Researcher: The target is thioredoxin from Ignavigranum ruoffiae: MVPNYQVEYQLNGVPSSFEFYLFVNPLGMRCYHSEQELIRSINMINSKVDVNILTYHNHQAIYHFLEQININHANLAQRNLYYNIVYKAAVAYKAASLQGKKLGRQFLIRLQELFNHNMEDFSEEMFSDIAKEIGLDLQIFLEDLNSDFVRQLFLKDQKIAREMQVQQTPALVIFQNQSEHDGILIREDITREVILEELDNIVQRYYLSRKEKPRAKAKLSIIHKSEDTRDTSQETFY

The starting nanobody, numbered sequentially, is: DVQLQASGGGSVQAGGSLRLSCVASQNLSDSDSLGWYRQVPGSQRERVALIGADLSAYAGSVEGRFTISRDNAKNSIYLQMNNLKPEDSAVYYCRAQTDNDYWGQGTQVTVSS

This is the structural model for those sequences.
């Protein structure tokens, strides 16, 4: 059971802050669940957080996505079709995020819900429908969808994923801003329990102390944080 | 809860230059999208320029003449406007798109022939 209290992490008596990078397929149901778990975890901590939900998109990711949704992933025409559909969804998510990170997250959640409700009826017209539903400025959203600026934001997501050694979705990378330790990559079963457990581990890891906590099927990797991927701003997430 | 204070407008002859400034009440993140918009009475607001961390984008009517920039140390957004034309006359608004959407109060730019 998730505790009904907020946790504050400290390092040597100074409140810690954290950066979260969640890499997602904007149409994936596993990513939908990880997004929900991350947001709920953030609401359980009283530390400063910066949350970045980034897209991850390539042919290997589409191959695995089709496998997960029981579409013939060996069929090249199907892979090309869904490669384009997911690409356009990723660009639409980035465009929505230009009107605020909270509205961007709402767009992403609704997009995943609609796609997974009926994949055969999914169309690009649904981007406009979601934009209207959540209160985006539709004219600006449509301009952003077709802009080089948003395409470059999408490409930056891919660069960041590569720098963080992300190879699948969902993937969560956590950094502690006051620590010079490398980030922690979580690849599977991204739950509130696992996230809180890893925050505990990040705080304790400079000493030989270890927490003997099970990690649900996750394989952890040490990630070196580069200056290009570091968010140095004050966060406004909740 | 970000407040944006825009300034730097004024009157100038065609061909002239102006620099608009916008100061935010809180630190701005590289992940935030920042921009300048303009509005002529009776028209909808038009996006003039956007800036993220690494990239800038411009409306076609101002490309090559206007430059958006940011100085995170000063919590400030700028719009350098060169080779101004009478059709650039408008109220210019800065915008910060963080978790929420914030607008400045506007600053008038008037370009005379």

Modeller: Every structure and binding change here is a computed prediction, not a lab measurement.

Researcher: The first round makes S29F, D30G and D99E. How does that variant bind compared with the start?

Modeller: It is predicted to bind far more tightly, and becomes the parent sequence. In the binder's CDR3 loop, Asp99 only rested against target Lys102. The longer Glu99 keeps that contact, forms a salt bridge with target Arg105 and makes backbone hydrogen bonds with target Lys101 and Lys102. In CDR1, Phe29 only grazes the target and Gly30 has no steady contact. An acid reaching a basic patch plausibly helps, but the pose also shifts, and no single swap can be credited.

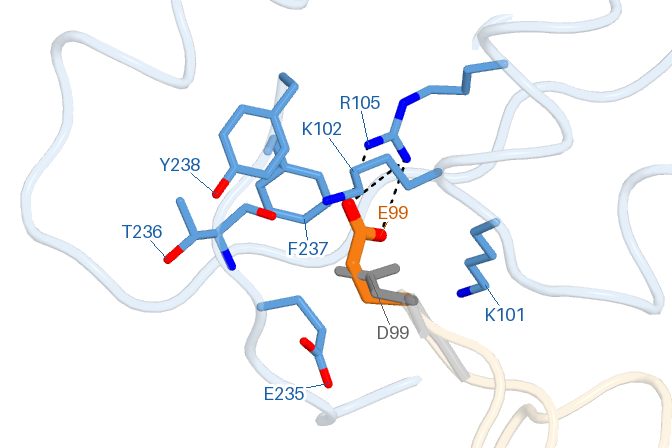
D99E near target Lys101, Lys102 and Arg105, with the old side chain gray, the new one orange and target residues blue. In every panel, a dashed line is a polar contact in that particular model; some don't hold up in repeat predictions, and the text doesn't count them.

Researcher: Do S33G, L55F and E99A make a poorer binder than the parent sequence?

Modeller: Yes, a far poorer one by prediction, so they are dropped. Binder Ala99 keeps the backbone bonds but loses the bridge to target Arg105 and the packing on Lys102. Binder Gly33 gives up most of serine's contact with target Leu98. In CDR2, Phe55 adds target Leu153 to its neighbours, which may not make up for those losses.

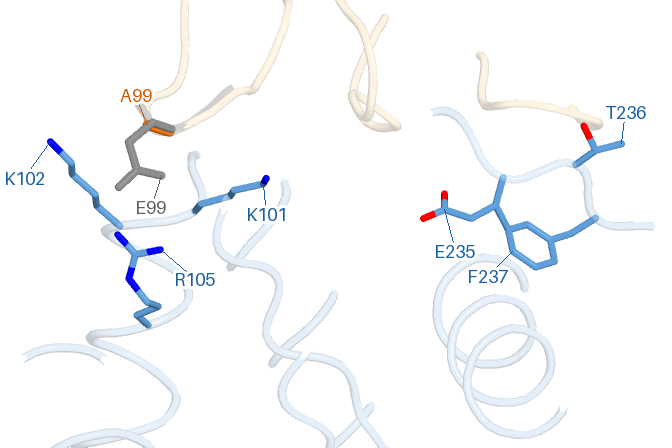
E99A beside target Lys101, Lys102 and Arg105.

Researcher: Would S33Y, N100S and Y102I strengthen the grip?

Modeller: No, the modelled grip weakens, and the parent sequence stays. Binder Tyr33 extends beyond target Leu98 to Phe149 and Leu153, while the pose shifts and binder Asp32 leaves that same Leu153. Binder Ser100 loses asparagine's faint contacts, and binder position 102 has no steady contact either way. The added hydrophobic packing looks favorable, so the contacts don't readily explain the decline.

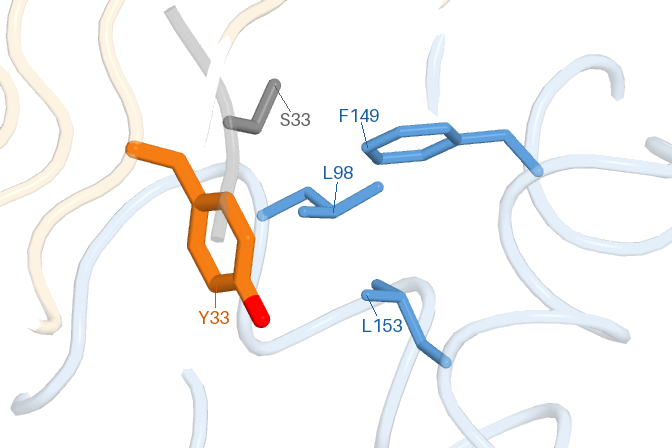
S33Y with target Leu98, Phe149 and Leu153.

Researcher: Where do S56T and N100Y belong: stronger, weaker or no change?

Modeller: Stronger, as predicted, and both carry forward. Binder Asn100 only brushed target Gly100 and Lys102, whereas Tyr100 lies against Lys102. An aromatic ring suits the long hydrocarbon stem of a lysine. Binder Arg95 also gains a hydrogen bond to the backbone of target Leu98. Binder Thr56 has no steady contact, so the tyrosine is the likelier contributor, though it isn't tested alone.

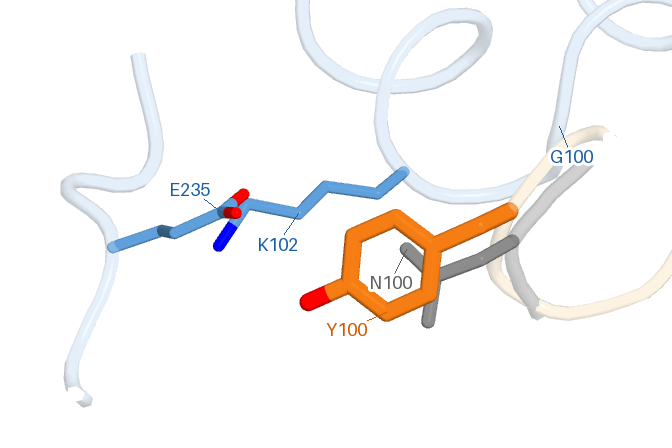
N100Y near target Gly100 and Lys102.

Researcher: Which way do R95V and Y100L shift affinity?

Modeller: Predicted affinity drops sharply, so neither is kept. Valine's side chain cannot make the hydrogen bond from binder Arg95 to target Leu98. Binder Leu100 still sits against target Lys102, though without a flat ring. The pose moves too, and binder Trp103 comes away from target Ile140.

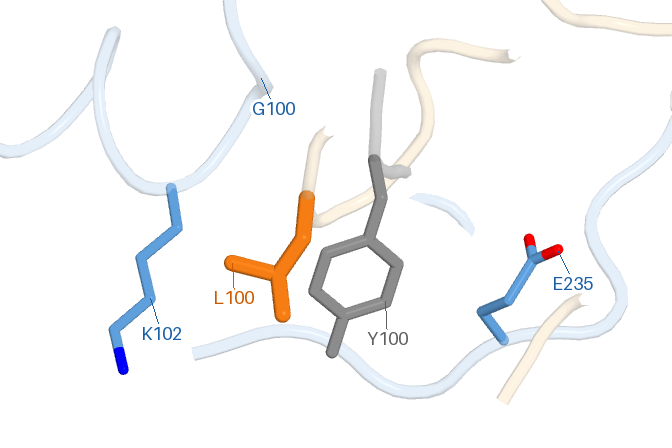
Y100L near target Gly100 and Lys102.

Researcher: Do A53Y, Q97N and T98I give a stronger binder?

Modeller: No, a much weaker one in the model, and the parent sequence stands. Binder Asn97 and Ile98 keep their predecessors' contacts with target Ser97, Leu98 and Lys101, and binder Tyr53 only skims the surface. Elsewhere, binder Asp32 loses target Leu153 and binder Arg95 loses its hydrogen bond. The contacts at the swapped sites don't explain so large a fall.

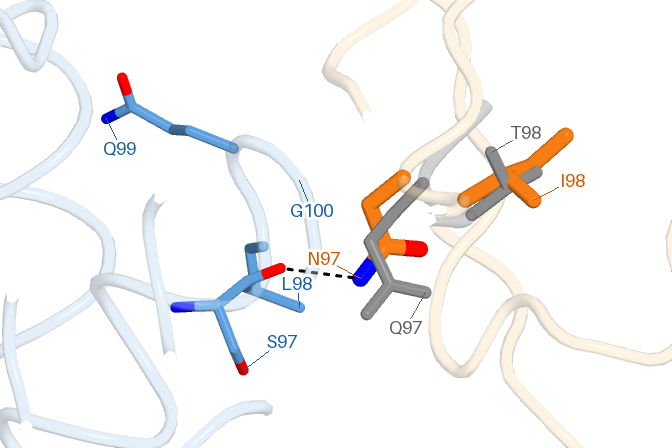
Q97N and T98I near target Ser97, Leu98 and Gln99, with the old binder laid onto the new pose.

Researcher: How does a variant with F29R and S31N compare?

Modeller: It is expected to bind far more weakly, and is set aside. Binder Phe29 grazed target Glu19, while Arg29 lies against target Asp231 without forming a salt bridge. Binder position 31 has no steady contact before or after. Binder Arg95 again loses its bond to target Leu98, but little else accounts for the drop.

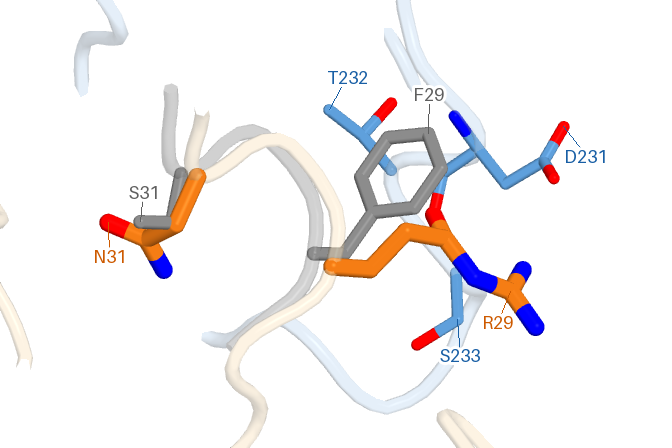
F29R and S31N near target Asp231, Thr232 and Ser233, with the old binder laid onto the new pose.

Researcher: Is the D32R, D54L and A57V variant a poorer binder?

Modeller: Yes, it is predicted to be far poorer, and is discarded. In the parent sequence, Asp32 touches target Leu153, Asp54 pairs with target Lys156, and Ala57 sits on target Phe149. The variant has no reliable placement, so its contacts are unknown. Removing acids from a lysine-rich site is a plausible cause.

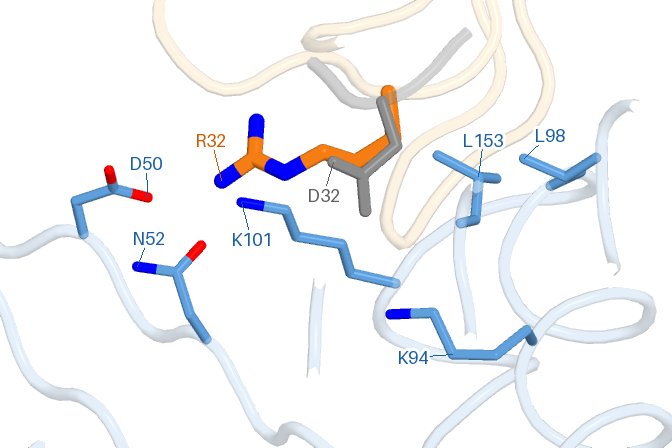
D32R near target Lys94, Leu98, Lys101 and Leu153, with the variant laid onto the earlier design's pose.

Researcher: Would F29R, G30I and G52K tighten the hold?

Modeller: Yes, predicted binding strengthens, and this becomes the parent sequence. The pose shifts, and binder Arg29 now forms salt bridges with target Asp50 and Asp231. The former glycines hardly touched the target. Now binder Ile30 rests on target Thr229 and bonds through its backbone to Asp231, while binder Lys52 lies across target Leu98 and Leu153. Binder Ser31 and Asp32 engage target Lys101, although binder Arg95 and Gln97 lose hydrogen bonds. F29R also appeared in a losing variant, so its value seems to depend on the accompanying swaps and pose.

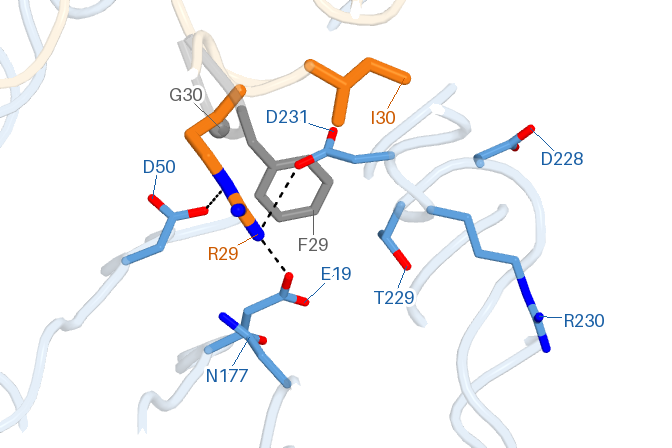
F29R and G30I near target Asp50, Thr229 and Asp231, with the old binder laid onto the new pose.

Researcher: Are D32K, T56I and A57N together stronger, weaker or unchanged?

Modeller: Much weaker by prediction, so none is kept. Reversing the charge of binder Asp32 removes its salt bridge with target Lys101. The pose shifts, binder Arg29 loses its bridges, and binder Glu99 ends up near the like-charged target Asp50. Binder positions 56 and 57 meet target Phe149 much as before. Both variants with a base at binder position 32 fare badly, suggesting that positive charge is unwelcome there.

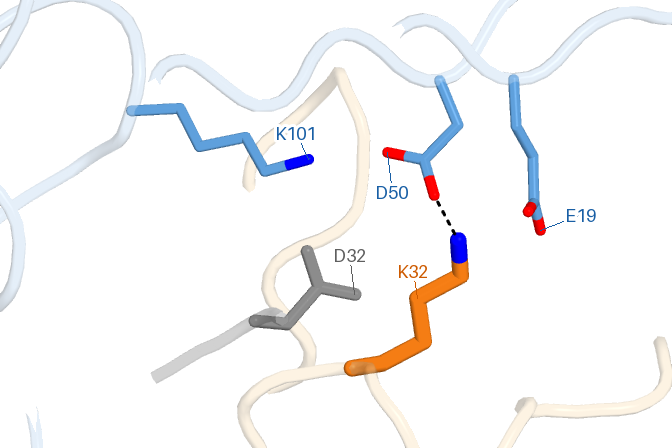
D32K with target Glu19, Asp50 and Lys101.

Researcher: In which direction do S33G, L50R and L55F move affinity?

Modeller: Steeply downward in the prediction, leaving the parent sequence in place. Binder Ser33 hydrogen-bonded to the backbone of target Leu98, and binder Leu50 and Leu55 covered the patch around target Phe149. No trustworthy pose emerges for the variant. Glycine lacks serine's hydroxyl, and arginine probably suits that greasy patch poorly.

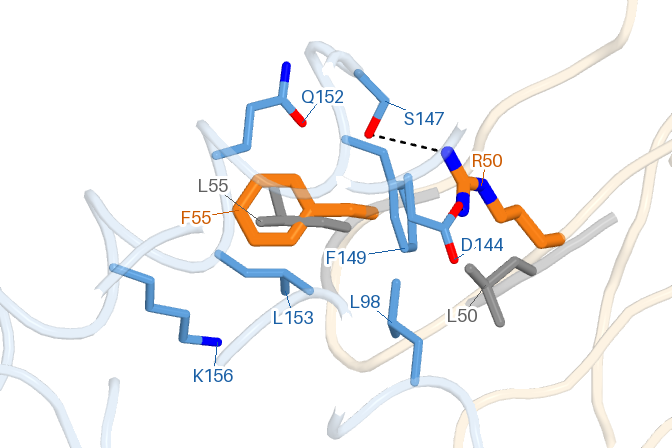
L55F and L50R near target Leu98, Phe149 and Leu153.

Researcher: Is the L50Q, L55F and Y100R variant stronger?

Modeller: No, it is modelled as far weaker, and is dropped. Polar Gln50 in the binder only skims target Leu98 and Phe149, where leucine sat snugly. Binder Arg100 loses tyrosine's contact with target Lys102, perhaps through charge repulsion. Binder Phe55 additionally reaches target Lys156, but binder Ala53 loses its backbone bond to that residue.

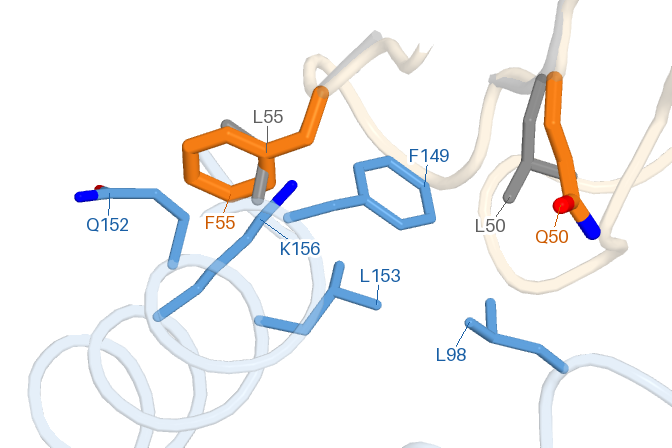
L55F and L50Q beside target Leu98, Phe149 and Lys156.

Researcher: How does binding look with S33G, K52R and Y100I?

Modeller: Predicted binding is far weaker, so the parent sequence is unchanged. Binder Arg52 keeps lysine's packing and adds hydrogen bonding to target Ser97. However, binder Gly33 loses target Leu98, and binder Ile100 loses target Lys102. The pose shifts and binder Arg29 parts from target Asp231. Those losses may outweigh the new bonding.

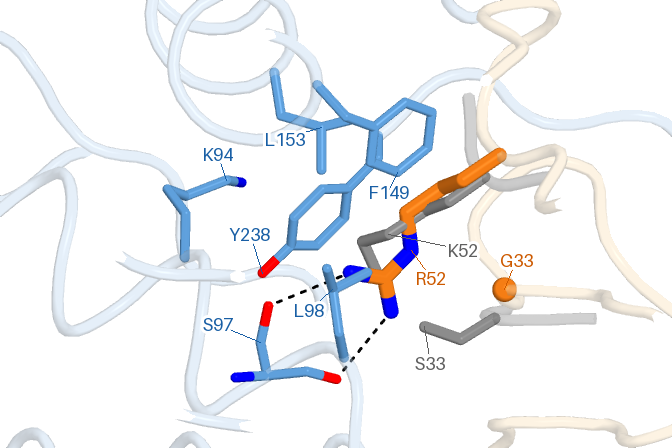
K52R and S33G near target Ser97, Leu98 and Leu153.

Researcher: Do A53P, E99Q and Y100G make a poorer binder?

Modeller: Yes, far poorer by prediction, and they are not carried forward. The variant has no dependable pose, so I can only infer why. Binder Gln99 lacks the charge that paired with target Arg105, and binder Gly100 has no side chain to lay on target Lys102. Proline may also disturb the backbone bond from binder Ala53 to target Lys156.

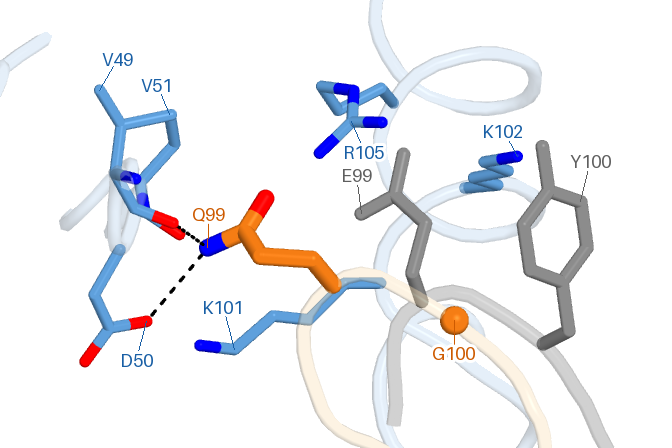
E99Q and Y100G near target Lys101, Lys102 and Arg105.

Researcher: Would I30L, Q97N and D101S strengthen the grip?

Modeller: Yes, the computed grip strengthens, and all are kept. Binder Gln97 rested on target Gln99. The shorter Asn97 retains that contact, and also packs on target Leu98 and hydrogen-bonds to its backbone. Binder Ser101 brushes target Gln99, while binder Leu30 loses isoleucine's firmer contacts. Binder Glu99 regains a backbone bond with target Lys101, though binder Arg29 loses target Asp231 and binder Lys52 nears the like-charged target Lys94. Q97N lost in different company earlier, so it cannot take sole credit.

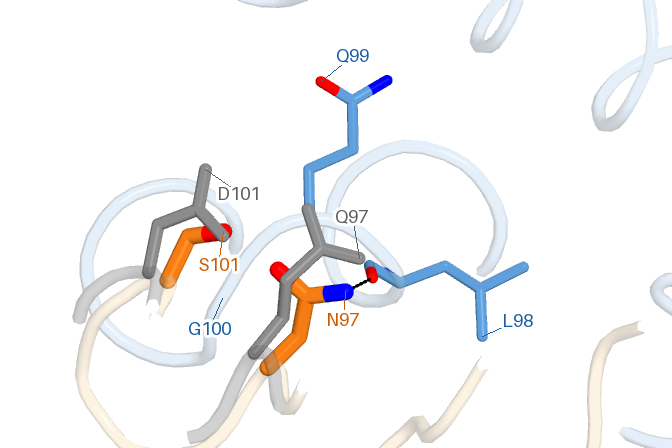
Q97N and D101S beside target Leu98, Gln99 and Gly100.

Researcher: Which design is best overall?

Modeller: That one, which is predicted to bind far better than the start, with a confidently modelled interface: DVQLQASGGGSVQAGGSLRLSCVASQNLRLSDSLGWYRQVPGSQRERVALIKADLTAYAGSVEGRFTISRDNAKNSIYLQMNNLKPEDSAVYYCRANTEYSYWGQGTQVTVSS

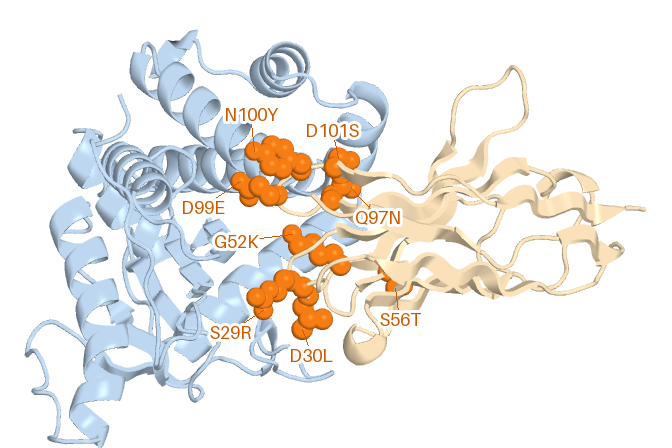
The final complex, with the target pale blue, the binder pale orange and side chains that differ from the start as orange spheres.

Researcher: What does this target want from a binder?

Modeller: The predictions favor acids facing its basic residues: binder Glu99 at target Arg105, and binder Asp54 at target Lys156. They favor an aromatic binder Tyr100 against target Lys102, with binder residues 98 and 99 bonding backbone to backbone at target Lys101.

Around target Leu98, they favor the small polar binder residues Ser33 and Asn97. Binder Leu50, Leu55, Ala57 and Lys52 offer hydrocarbon surface to the patch around target Phe149 and Leu153. At the edges, binder Arg29 pairs with target Glu19, and framework Arg47 with target Asp144.

In the binder, they disfavor a base at 32, glycine at 33, a polar or charged residue at 50, phenylalanine at 55, and losing the acid at 99 or the ring at 100. All these swaps come in groups, so each preference is an inference.